# Mutating a nanobody against a DUF4404 family protein

The target, a DUF4404 family protein from Oceanospirillaceae (possibly one domain of it): MPKQTLKNALSELKESIESDDLKDTTQVEDLAERIEHQLEYKDVSDWDEDLITELEQQVIEFEEQHPMISGALKSIVNALQSIGV

The starting nanobody: QVQLQESGGGLVQAGGSLRLSCKASGITVSSYPMTWYRQAPGKERELVALIFRLGYTETVDSVKGRFTISRDNVQNTVYLEMNNLKPEDTAVYYCNAERRFKGLDYWGQGTQVTVSS

The two are predicted to dock like this:
């Protein structure tokens, strides 16, 4: 179930990005795509330990002007922590 | 019109090396995560290696240490360096450019790699 919670949070992020007029989504999309590839191809023990730190930086970046994106990123952080990242 | 054109495949002896190229037109390779897939006869297409827009790379465990993906933004080309090739690497190799968050997905026609024992 924790992996499904992470997949749901990634989908929420996609919807938030699609509904937002944010012009530069490169870093958020790349982080999300890296997480998706780790879900598909790696054991949790091999996942990049820096992902939570990188995600938390993006939460702060988007917090004031893009609260839907920031909220979806927090959900991803919570899901990663529940998996043990 | 977006086109991805693979080249560099061929017949090689086990232990040998090849470099595949994926030349893009109609898109800029630095604007897409670029992925190499392969498909052996009767098997599903499988991911081999990818390079993200910011330059991070991933390779699957079965080719880790043997294959390296890289990108040349000036020539608008992605490469797969394949070393210490094994018969189980025999497949058609495809280049893919996909932006999942934008619903964009482009594929090349593939290049055959055959590794003889």
């Amino acid at each position: 179930m924790p992996k499904q919670t992470l997949k749901n949070a990634l989908s929420e992020l996609k919807e938030s990005i699609e509904s937002d007029d944010l012009k530069d989504t490169t870093q958020v999309e790349d982080l999300a795509e890296r997480i998706e590839h780790q879900l598909e191809y790696k054991d949790v023990s091999d996942w990049d330990e820096d992902l939570i730190t990188e995600l938390e930086q993006q939460v702060i970046e988007f917090e004031e002007q893009h609260p839907m994106i920031s909220g979806a990123l927090k959900s991803i952080v919570n899901a990663l922590q529940s998996i043990g990242v | 019109q977006v086109q991805l054109q693979e080249s560099g495949g061929g017949l090689v002896q086990a232990g040998g090396s090849l470099r595949l190229s994926c030349k893009a037109s109609g898109i800029t390779v630095s604007s897409y995560p670029m992925t190499w897939y392969r498909q052996a006869p009767g098997k599903e297409r499988e991911l081999v290696a990818l390079i993200f827009r910011l330059g991070y790379t991933e390779t699957v465990d079965s080719v880790k240490g043997r294959f390296t993906i890289s990108r040349d933004n000036v020539q608008n080309t992605v490469y797969l360096e394949m070393n210490n090739l094994k018969p189980e690497d025999t497949a058609v190799y495809y280049c893919n450019a996909e932006r999942r968050f934008k619903g964009l997905d482009y594929w090349g026609q593939g290049t055959q790699v055959t590794v003889s024992s």

The site was largely helical and rich in acidic residues, including the target's E29, D30, E33 and E36. The binder's CDR2 lay along the stretch from T26 to K42, its CDR3 reached toward L13, K14 and I17, and its framework residue L47 rested on Y41. Residues are numbered sequentially along each chain, not by an antibody scheme.

All structures and binding outcomes here were computed rather than measured. Each trial modified the incumbent, the best design up to that point, and was compared with it.

## 1. F to D at position 52

The binder's F52, in CDR2, lay against target E33, R34 and H37. The predicted outcome of this mutation was a loss for binding. The variant could not be placed with confidence. Aspartate probably gave up useful ring surface while bringing negative charge near acidic residues.

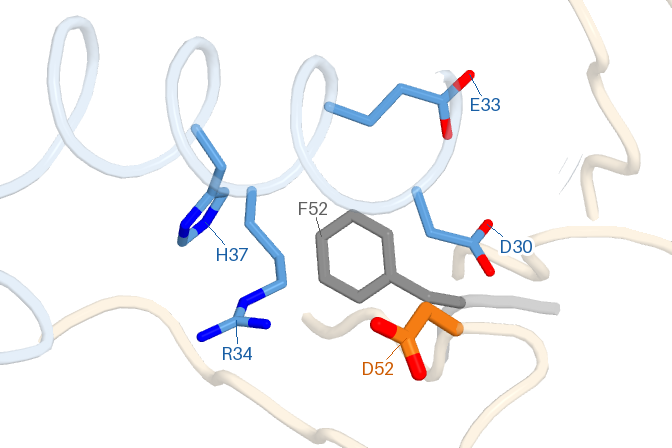
F to D at position 52 near target D30, E33, R34 and H37, with the old side chain gray, the new one orange and target residues blue. Each close-up shows one of several predicted models, with close polar atoms joined by dashes; the text goes by what most predictions agree on, which may be fewer bonds.

## 2. R to H at position 53

In CDR2, R53 touched target T26 and formed salt bridges with E29 and D30. The histidine variant was predicted to be less able to bind. No reliable pose emerged, so the cause was uncertain, though a rigid, mostly neutral ring may have fitted poorly here.

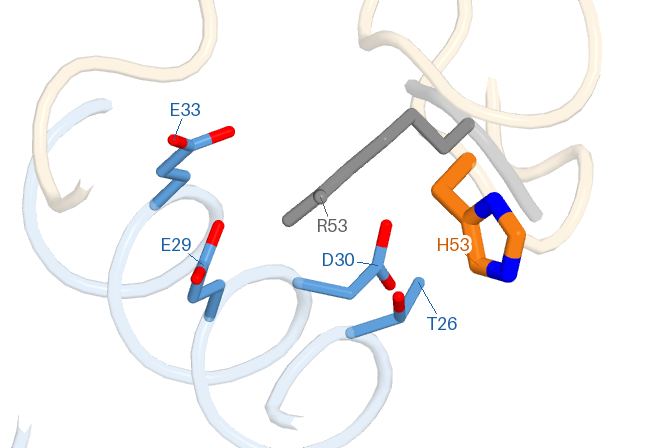
R to H at position 53, with target T26, E29, D30 and E33.

## 3. F to Y at position 101

The CDR3 residue F101 nestled among target L13, K14, I17, E29, A32 and E33. The mutation was a predicted gain for binding, and this variant became the incumbent.

Tyrosine kept those contacts and added packing and a hydrogen bond with target E36. The binder's R100 also settled against E36, while losing its backbone hydrogen bond to K14. The hydroxyl probably helped by supplying a polar partner without sacrificing the ring.

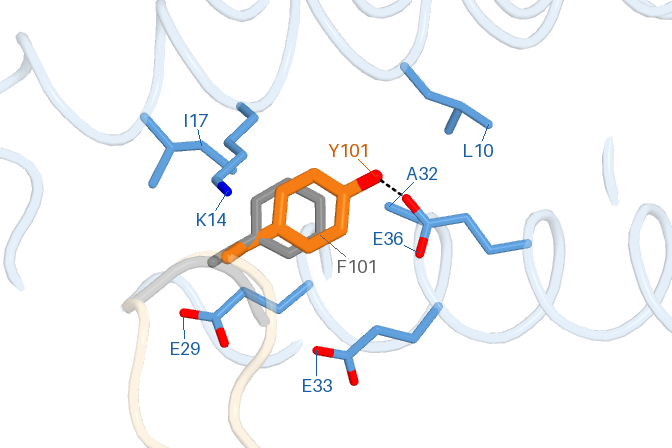
F to Y at position 101, with target K14, I17, E29, A32, E33 and E36.

## 4. R to K at position 100

In CDR3, R100 lay against target E36 and paired with both E36 and E40. Predicted binding by the lysine variant resembled that of the incumbent, which stayed. Lysine retained the E36 contacts but lost E40, suggesting that a positive charge near E36 was sufficient.

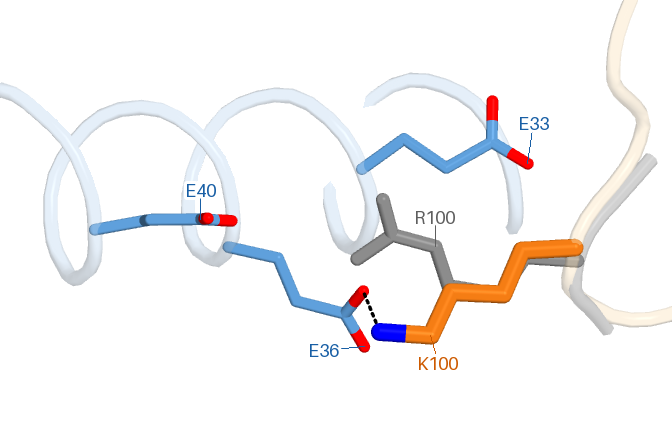
R to K at position 100, with target E33, E36 and E40.

## 5. Y to W at position 101

The binder's Y101 filled the pocket between target L13, K14, I17 and the E29 to E36 stretch, hydrogen-bonding to E36. Tryptophan was expected to come out level with the incumbent and was not kept. It preserved a hydrogen bond to E36 but lost I17 and E33. Another aromatic donor seemed acceptable, with no reward for extra bulk.

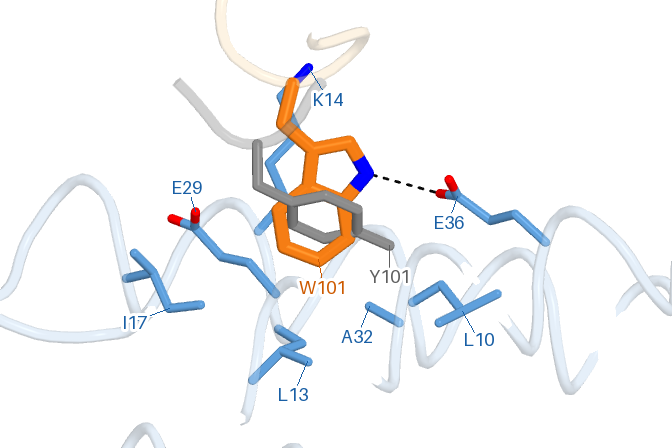
Y to W at position 101, with target L13, K14, I17, E29, A32 and E36.

## 6. L to Y at position 50

The CDR2 residue L50 rested on target H37. Modelled binding was essentially unchanged, so leucine stayed. Tyrosine added a hydrogen bond to H37, but the binder's Y56 lost contact with target R34, and the two effects may have cancelled.

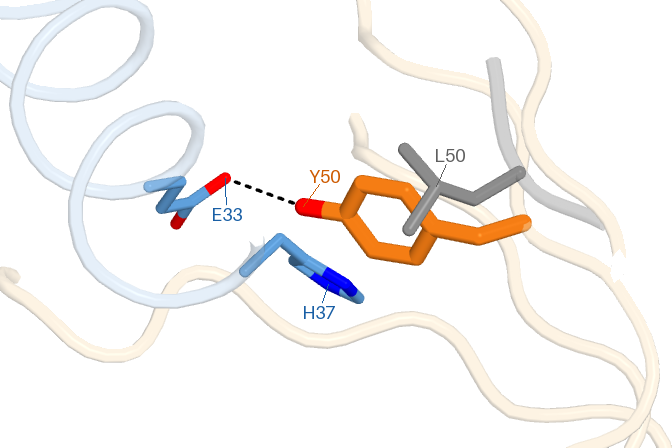
L to Y at position 50, with target E33 and H37.

## 7. Y to M at position 101

The binder's Y101 still combined broad pocket contact with its hydrogen bond to target E36. Against the incumbent, the computed outcome was a loss. Methionine touched only K14, E29 and A32 on the target. A flexible, nonpolar chain apparently replaced neither the ring's breadth nor its hydroxyl.

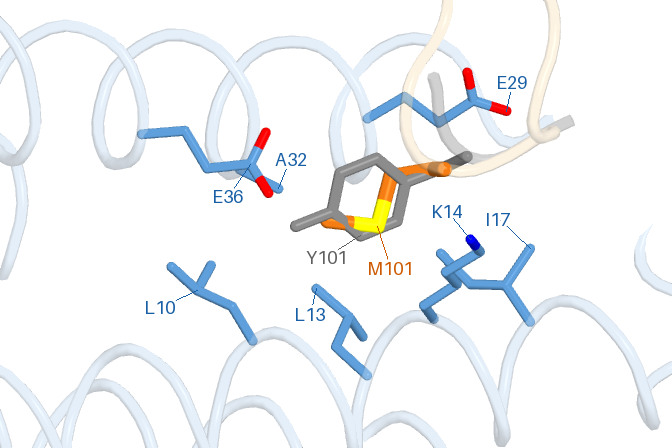
Y to M at position 101, with target L13, K14, I17, E29, A32 and E36.

## 8. R to D at position 100

The binder's R100 formed salt bridges with target E36 and E40. The aspartate variant was predicted to be far less able to bind, and its placement was too uncertain to interpret. Since lysine had been tolerated, repulsion from those glutamates was a likely cause.

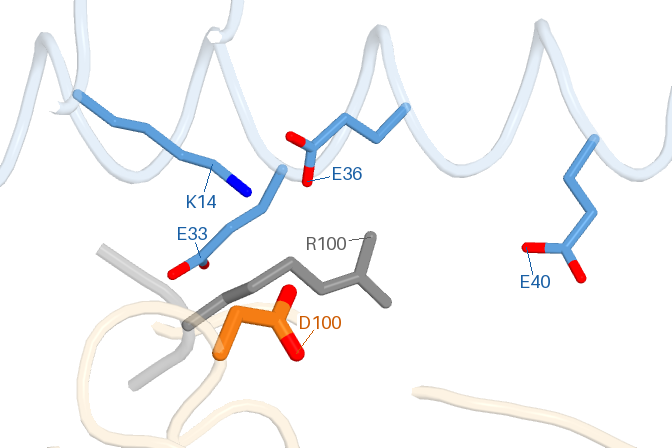
R to D at position 100, with target K14, E33, E36 and E40.

## 9. E to T at position 58

In CDR2, E58 touched target H37 and paired with K42. The mutation was predicted to be binding-neutral and was not carried forward. Threonine lost the salt bridge but hydrogen-bonded to H37, so one polar contact may have substituted for another.

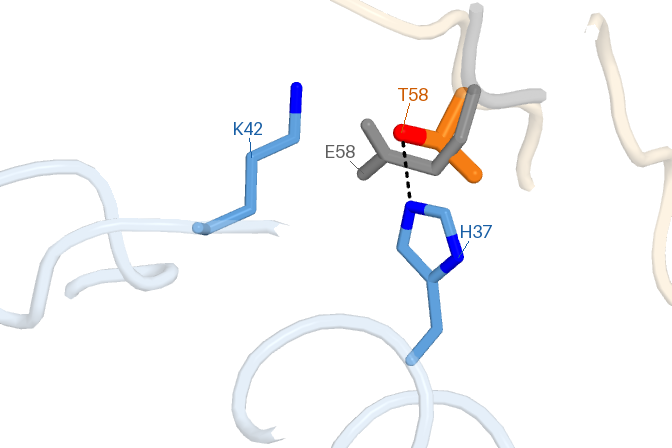
E to T at position 58, with target H37 and K42.

## 10. K to R at position 102

The CDR3 residue K102 only grazed target I17, T25 and E29. Predicted binding by the arginine variant surpassed that of the incumbent, which it replaced.

Arginine formed a salt bridge with target E29 and hydrogen bonds to T25 and the L22 backbone. The binder's R100 also gained a backbone hydrogen bond to target E33. With charge unchanged, the benefit probably came from arginine's longer reach and its ability to engage several partners at once.

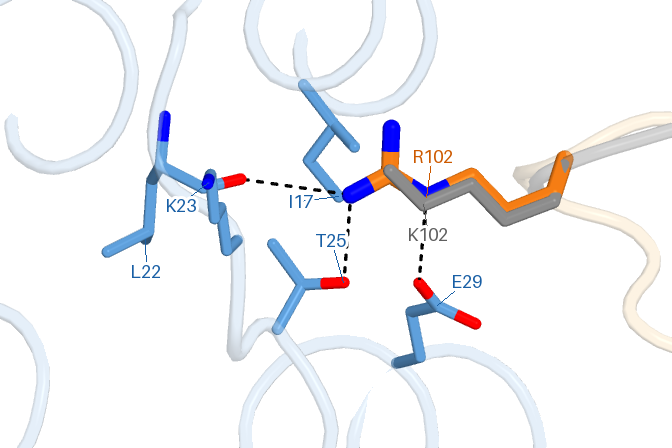
K to R at position 102, with target I17, L22, K23, T25 and E29.

## 11. L to N at position 54

In CDR2, L54 lay against target T26 and Q27, and its backbone hydrogen-bonded to D30. Asparagine was expected to finish level with the incumbent, which was retained. It made no persistent target contact, and neighboring CDR2 contacts loosened, although the binder's R102 gained a hydrogen bond to the target's K23 backbone. Leucine's packing therefore seemed dispensable.

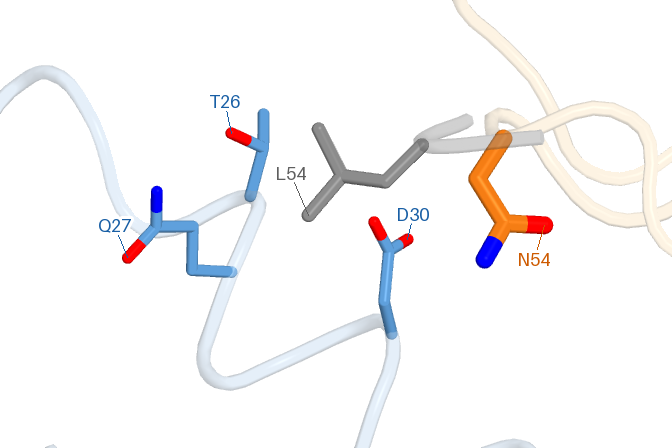
L to N at position 54, with target T26, Q27 and D30.

## 12. R to Q at position 53

The binder's R53 now had salt bridges to target E29 and D30, hydrogen bonds to the T25 and T26 backbone, and a bond from its own backbone to D30. Modelled binding was greatly improved, and the glutamine variant became the incumbent.

Glutamine lay against target T26 and D30 and kept the backbone bond to D30, but lost the salt bridges. Elsewhere, the binder's P33 and R100 gained packing on target E33, and F52 on H37. The contacts did not fully explain so large a gain. Perhaps a shorter, flexible side chain let the loops seat better, as histidine's ring may not have done.

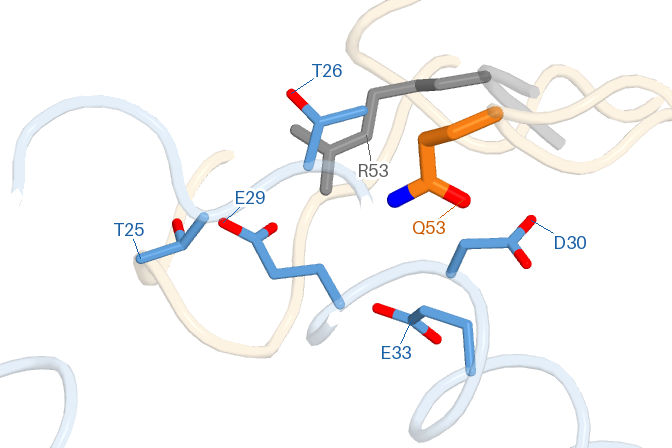
R to Q at position 53, with target T25, T26, E29, D30 and E33.

## 13. Y to G at position 101

By now the binder's Y101 reached target L10 as well as its earlier pocket partners. The predicted outcome, relative to the incumbent, was a large loss. No trustworthy pose was found. Removing the side chain presumably emptied the pocket and made CDR3 more flexible.

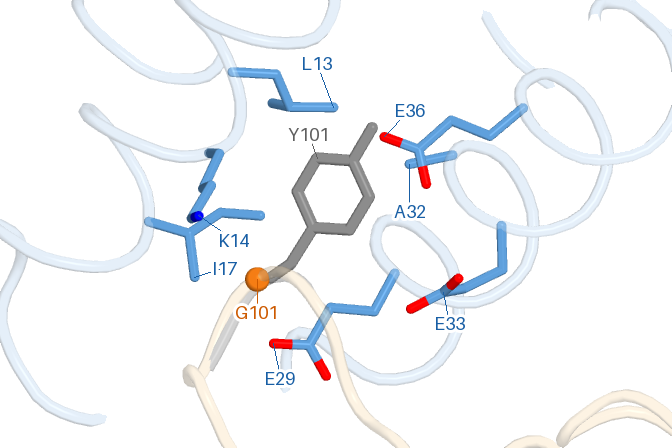
Y to G at position 101, with target L13, K14, I17, E29, A32, E33 and E36.

## 14. R to E at position 102

The binder's R102 touched target I17, hydrogen-bonded to T25 and the L22 backbone, and paired with E29. The glutamate variant was predicted to be much less able to bind. Those contacts vanished, and the binder's R100 lost its salt bridge with target E33. The new carboxylate sat close to E29, probably turning attraction into repulsion.

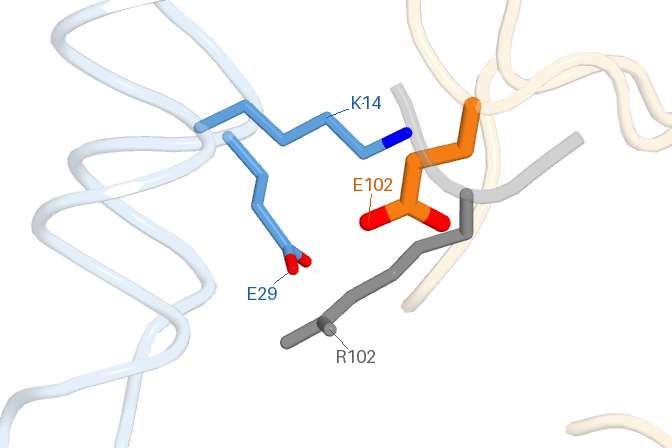
R to E at position 102, with target K14 and E29 and the old binder overlaid on the new pose.

## 15. R to L at position 99

In CDR3, R99 formed a salt bridge with target E29. The mutation was a large predicted loss for binding. Leucine still touched E29 but could not balance its charge, and the binder's Y101 lost contact with target L10. This salt bridge appeared to matter, unlike those at position 53.

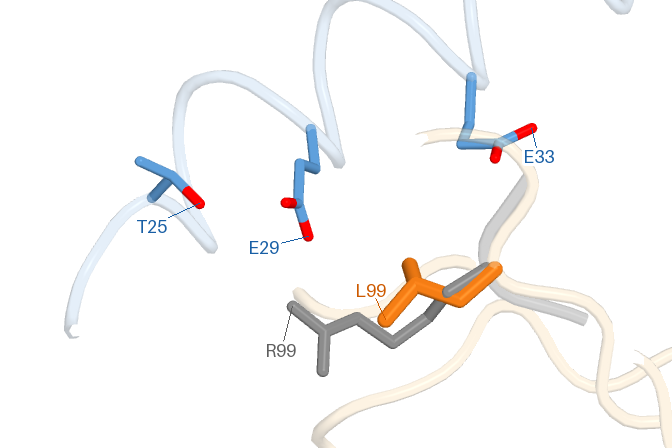
R to L at position 99, with target T25, E29 and E33.

## 16. Y to Q at position 56 and G to D at position 103

The binder's Y56, in CDR2, rested on target R34, while G103, in CDR3, had no lasting target contact. Predicted binding by the double mutant exceeded that of the incumbent, and both mutations were carried forward.

Glutamine kept the packing on target R34 and added a hydrogen bond to it. Aspartate paired with target K14, despite sitting near the like-charged E18, and the binder's R100 regained its backbone bond to K14. Either mutation, or both, could have helped, since neither was tried alone.

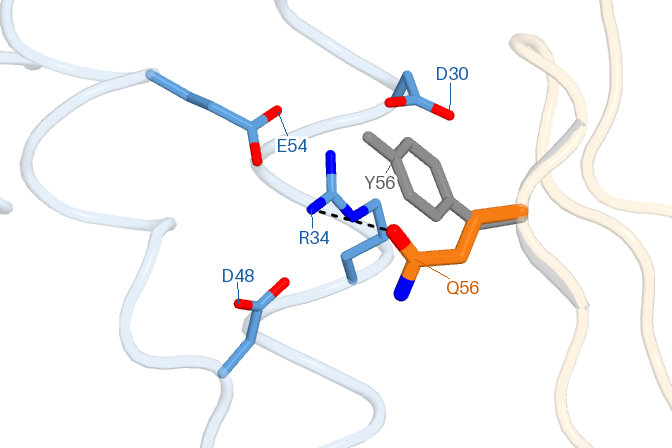
Y to Q at position 56, with target D30, R34, D48 and E54.

## 17. Q to E at position 53

The binder's Q53 lay against target T26 and D30, with a backbone hydrogen bond to D30. Glutamate was expected to come out far behind the incumbent. The pose shifted: the new residue moved to target H37, the binder's I27 and T28 met D30, and its L47 left Y41. Because glutamate resembles glutamine in shape, repulsion from target E29 and D30 was the likely cause.

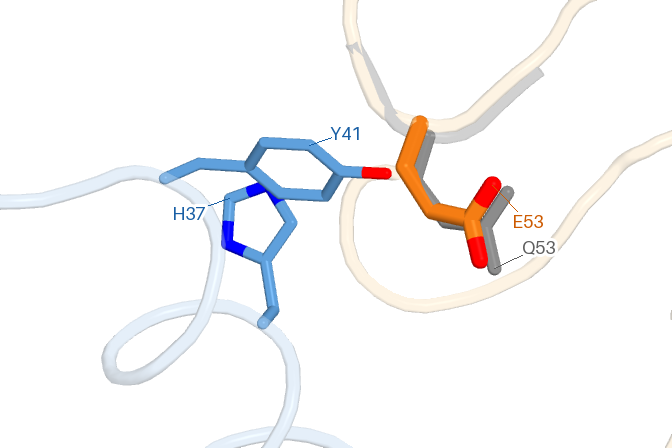
Q to E at position 53, with target H37 and Y41 and the old binder overlaid on the new pose.

## 18. Y to R at position 101

The binder's Y101 spanned the pocket from target L10 and L13 to its hydrogen-bond partner E36. Modelled binding was severely impaired. Arginine made salt bridges with target E33 and E36 but lost L10 and L13. Charge pairing apparently could not replace an aromatic ring in this partly hydrophobic pocket.

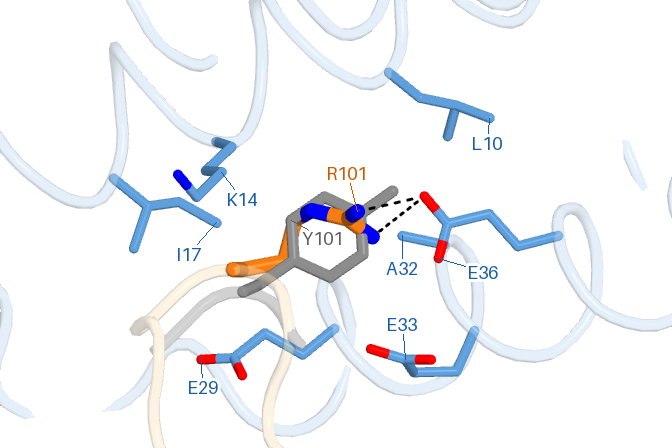
Y to R at position 101, with target L10, K14, I17, E29, A32, E33 and E36.

## The best design and what the target wants

The overall best came from trial 16 and carried Q53, Q56, Y101, R102 and D103. It was predicted to bind far better than the starting nanobody, with a confidently modelled interface.

Its sequence: QVQLQESGGGLVQAGGSLRLSCKASGITVSSYPMTWYRQAPGKERELVALIFQLGQTETVDSVKGRFTISRDNVQNTVYLEMNNLKPEDTAVYYCNAERRYRDLDYWGQGTQVTVSS

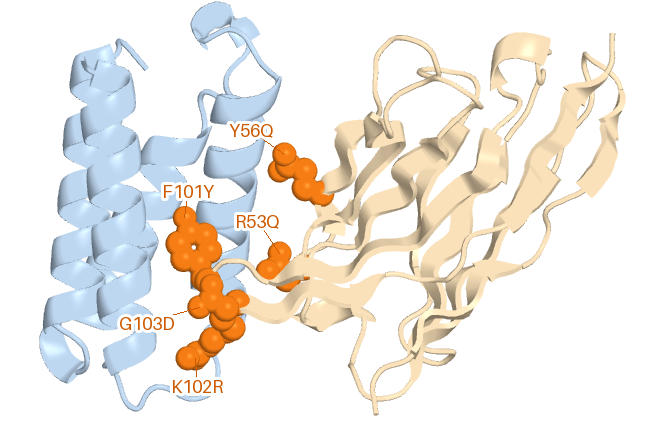
The whole final complex, with the target pale blue, the binder pale orange and side chains that differ from the start as orange spheres.

The predictions favored an interface carried by CDR3 positions 99 to 102 and CDR2 positions 52 and 53. Position 101 called for an aromatic ring able to hydrogen-bond to target E36, either tyrosine or tryptophan. Around it they favored positive charge: arginine at 99 and 102 facing target E29, and arginine or lysine at 100 facing E36.

In CDR2, they favored keeping phenylalanine at 52 and placing neutral glutamine at 53. Positions 50, 54 and 58 tolerated the substitutions tried. Glutamine at 56 and aspartate at 103, facing target R34 and K14, were supported only as a pair.

The predictions argued against acidic residues at 52, 53, 100 and 102, histidine at 53, leucine at 99, and non-aromatic residues at 101. Even on this acidic surface, they favored positive charge only at particular positions, and extra salt bridges alone did not mean stronger predicted binding.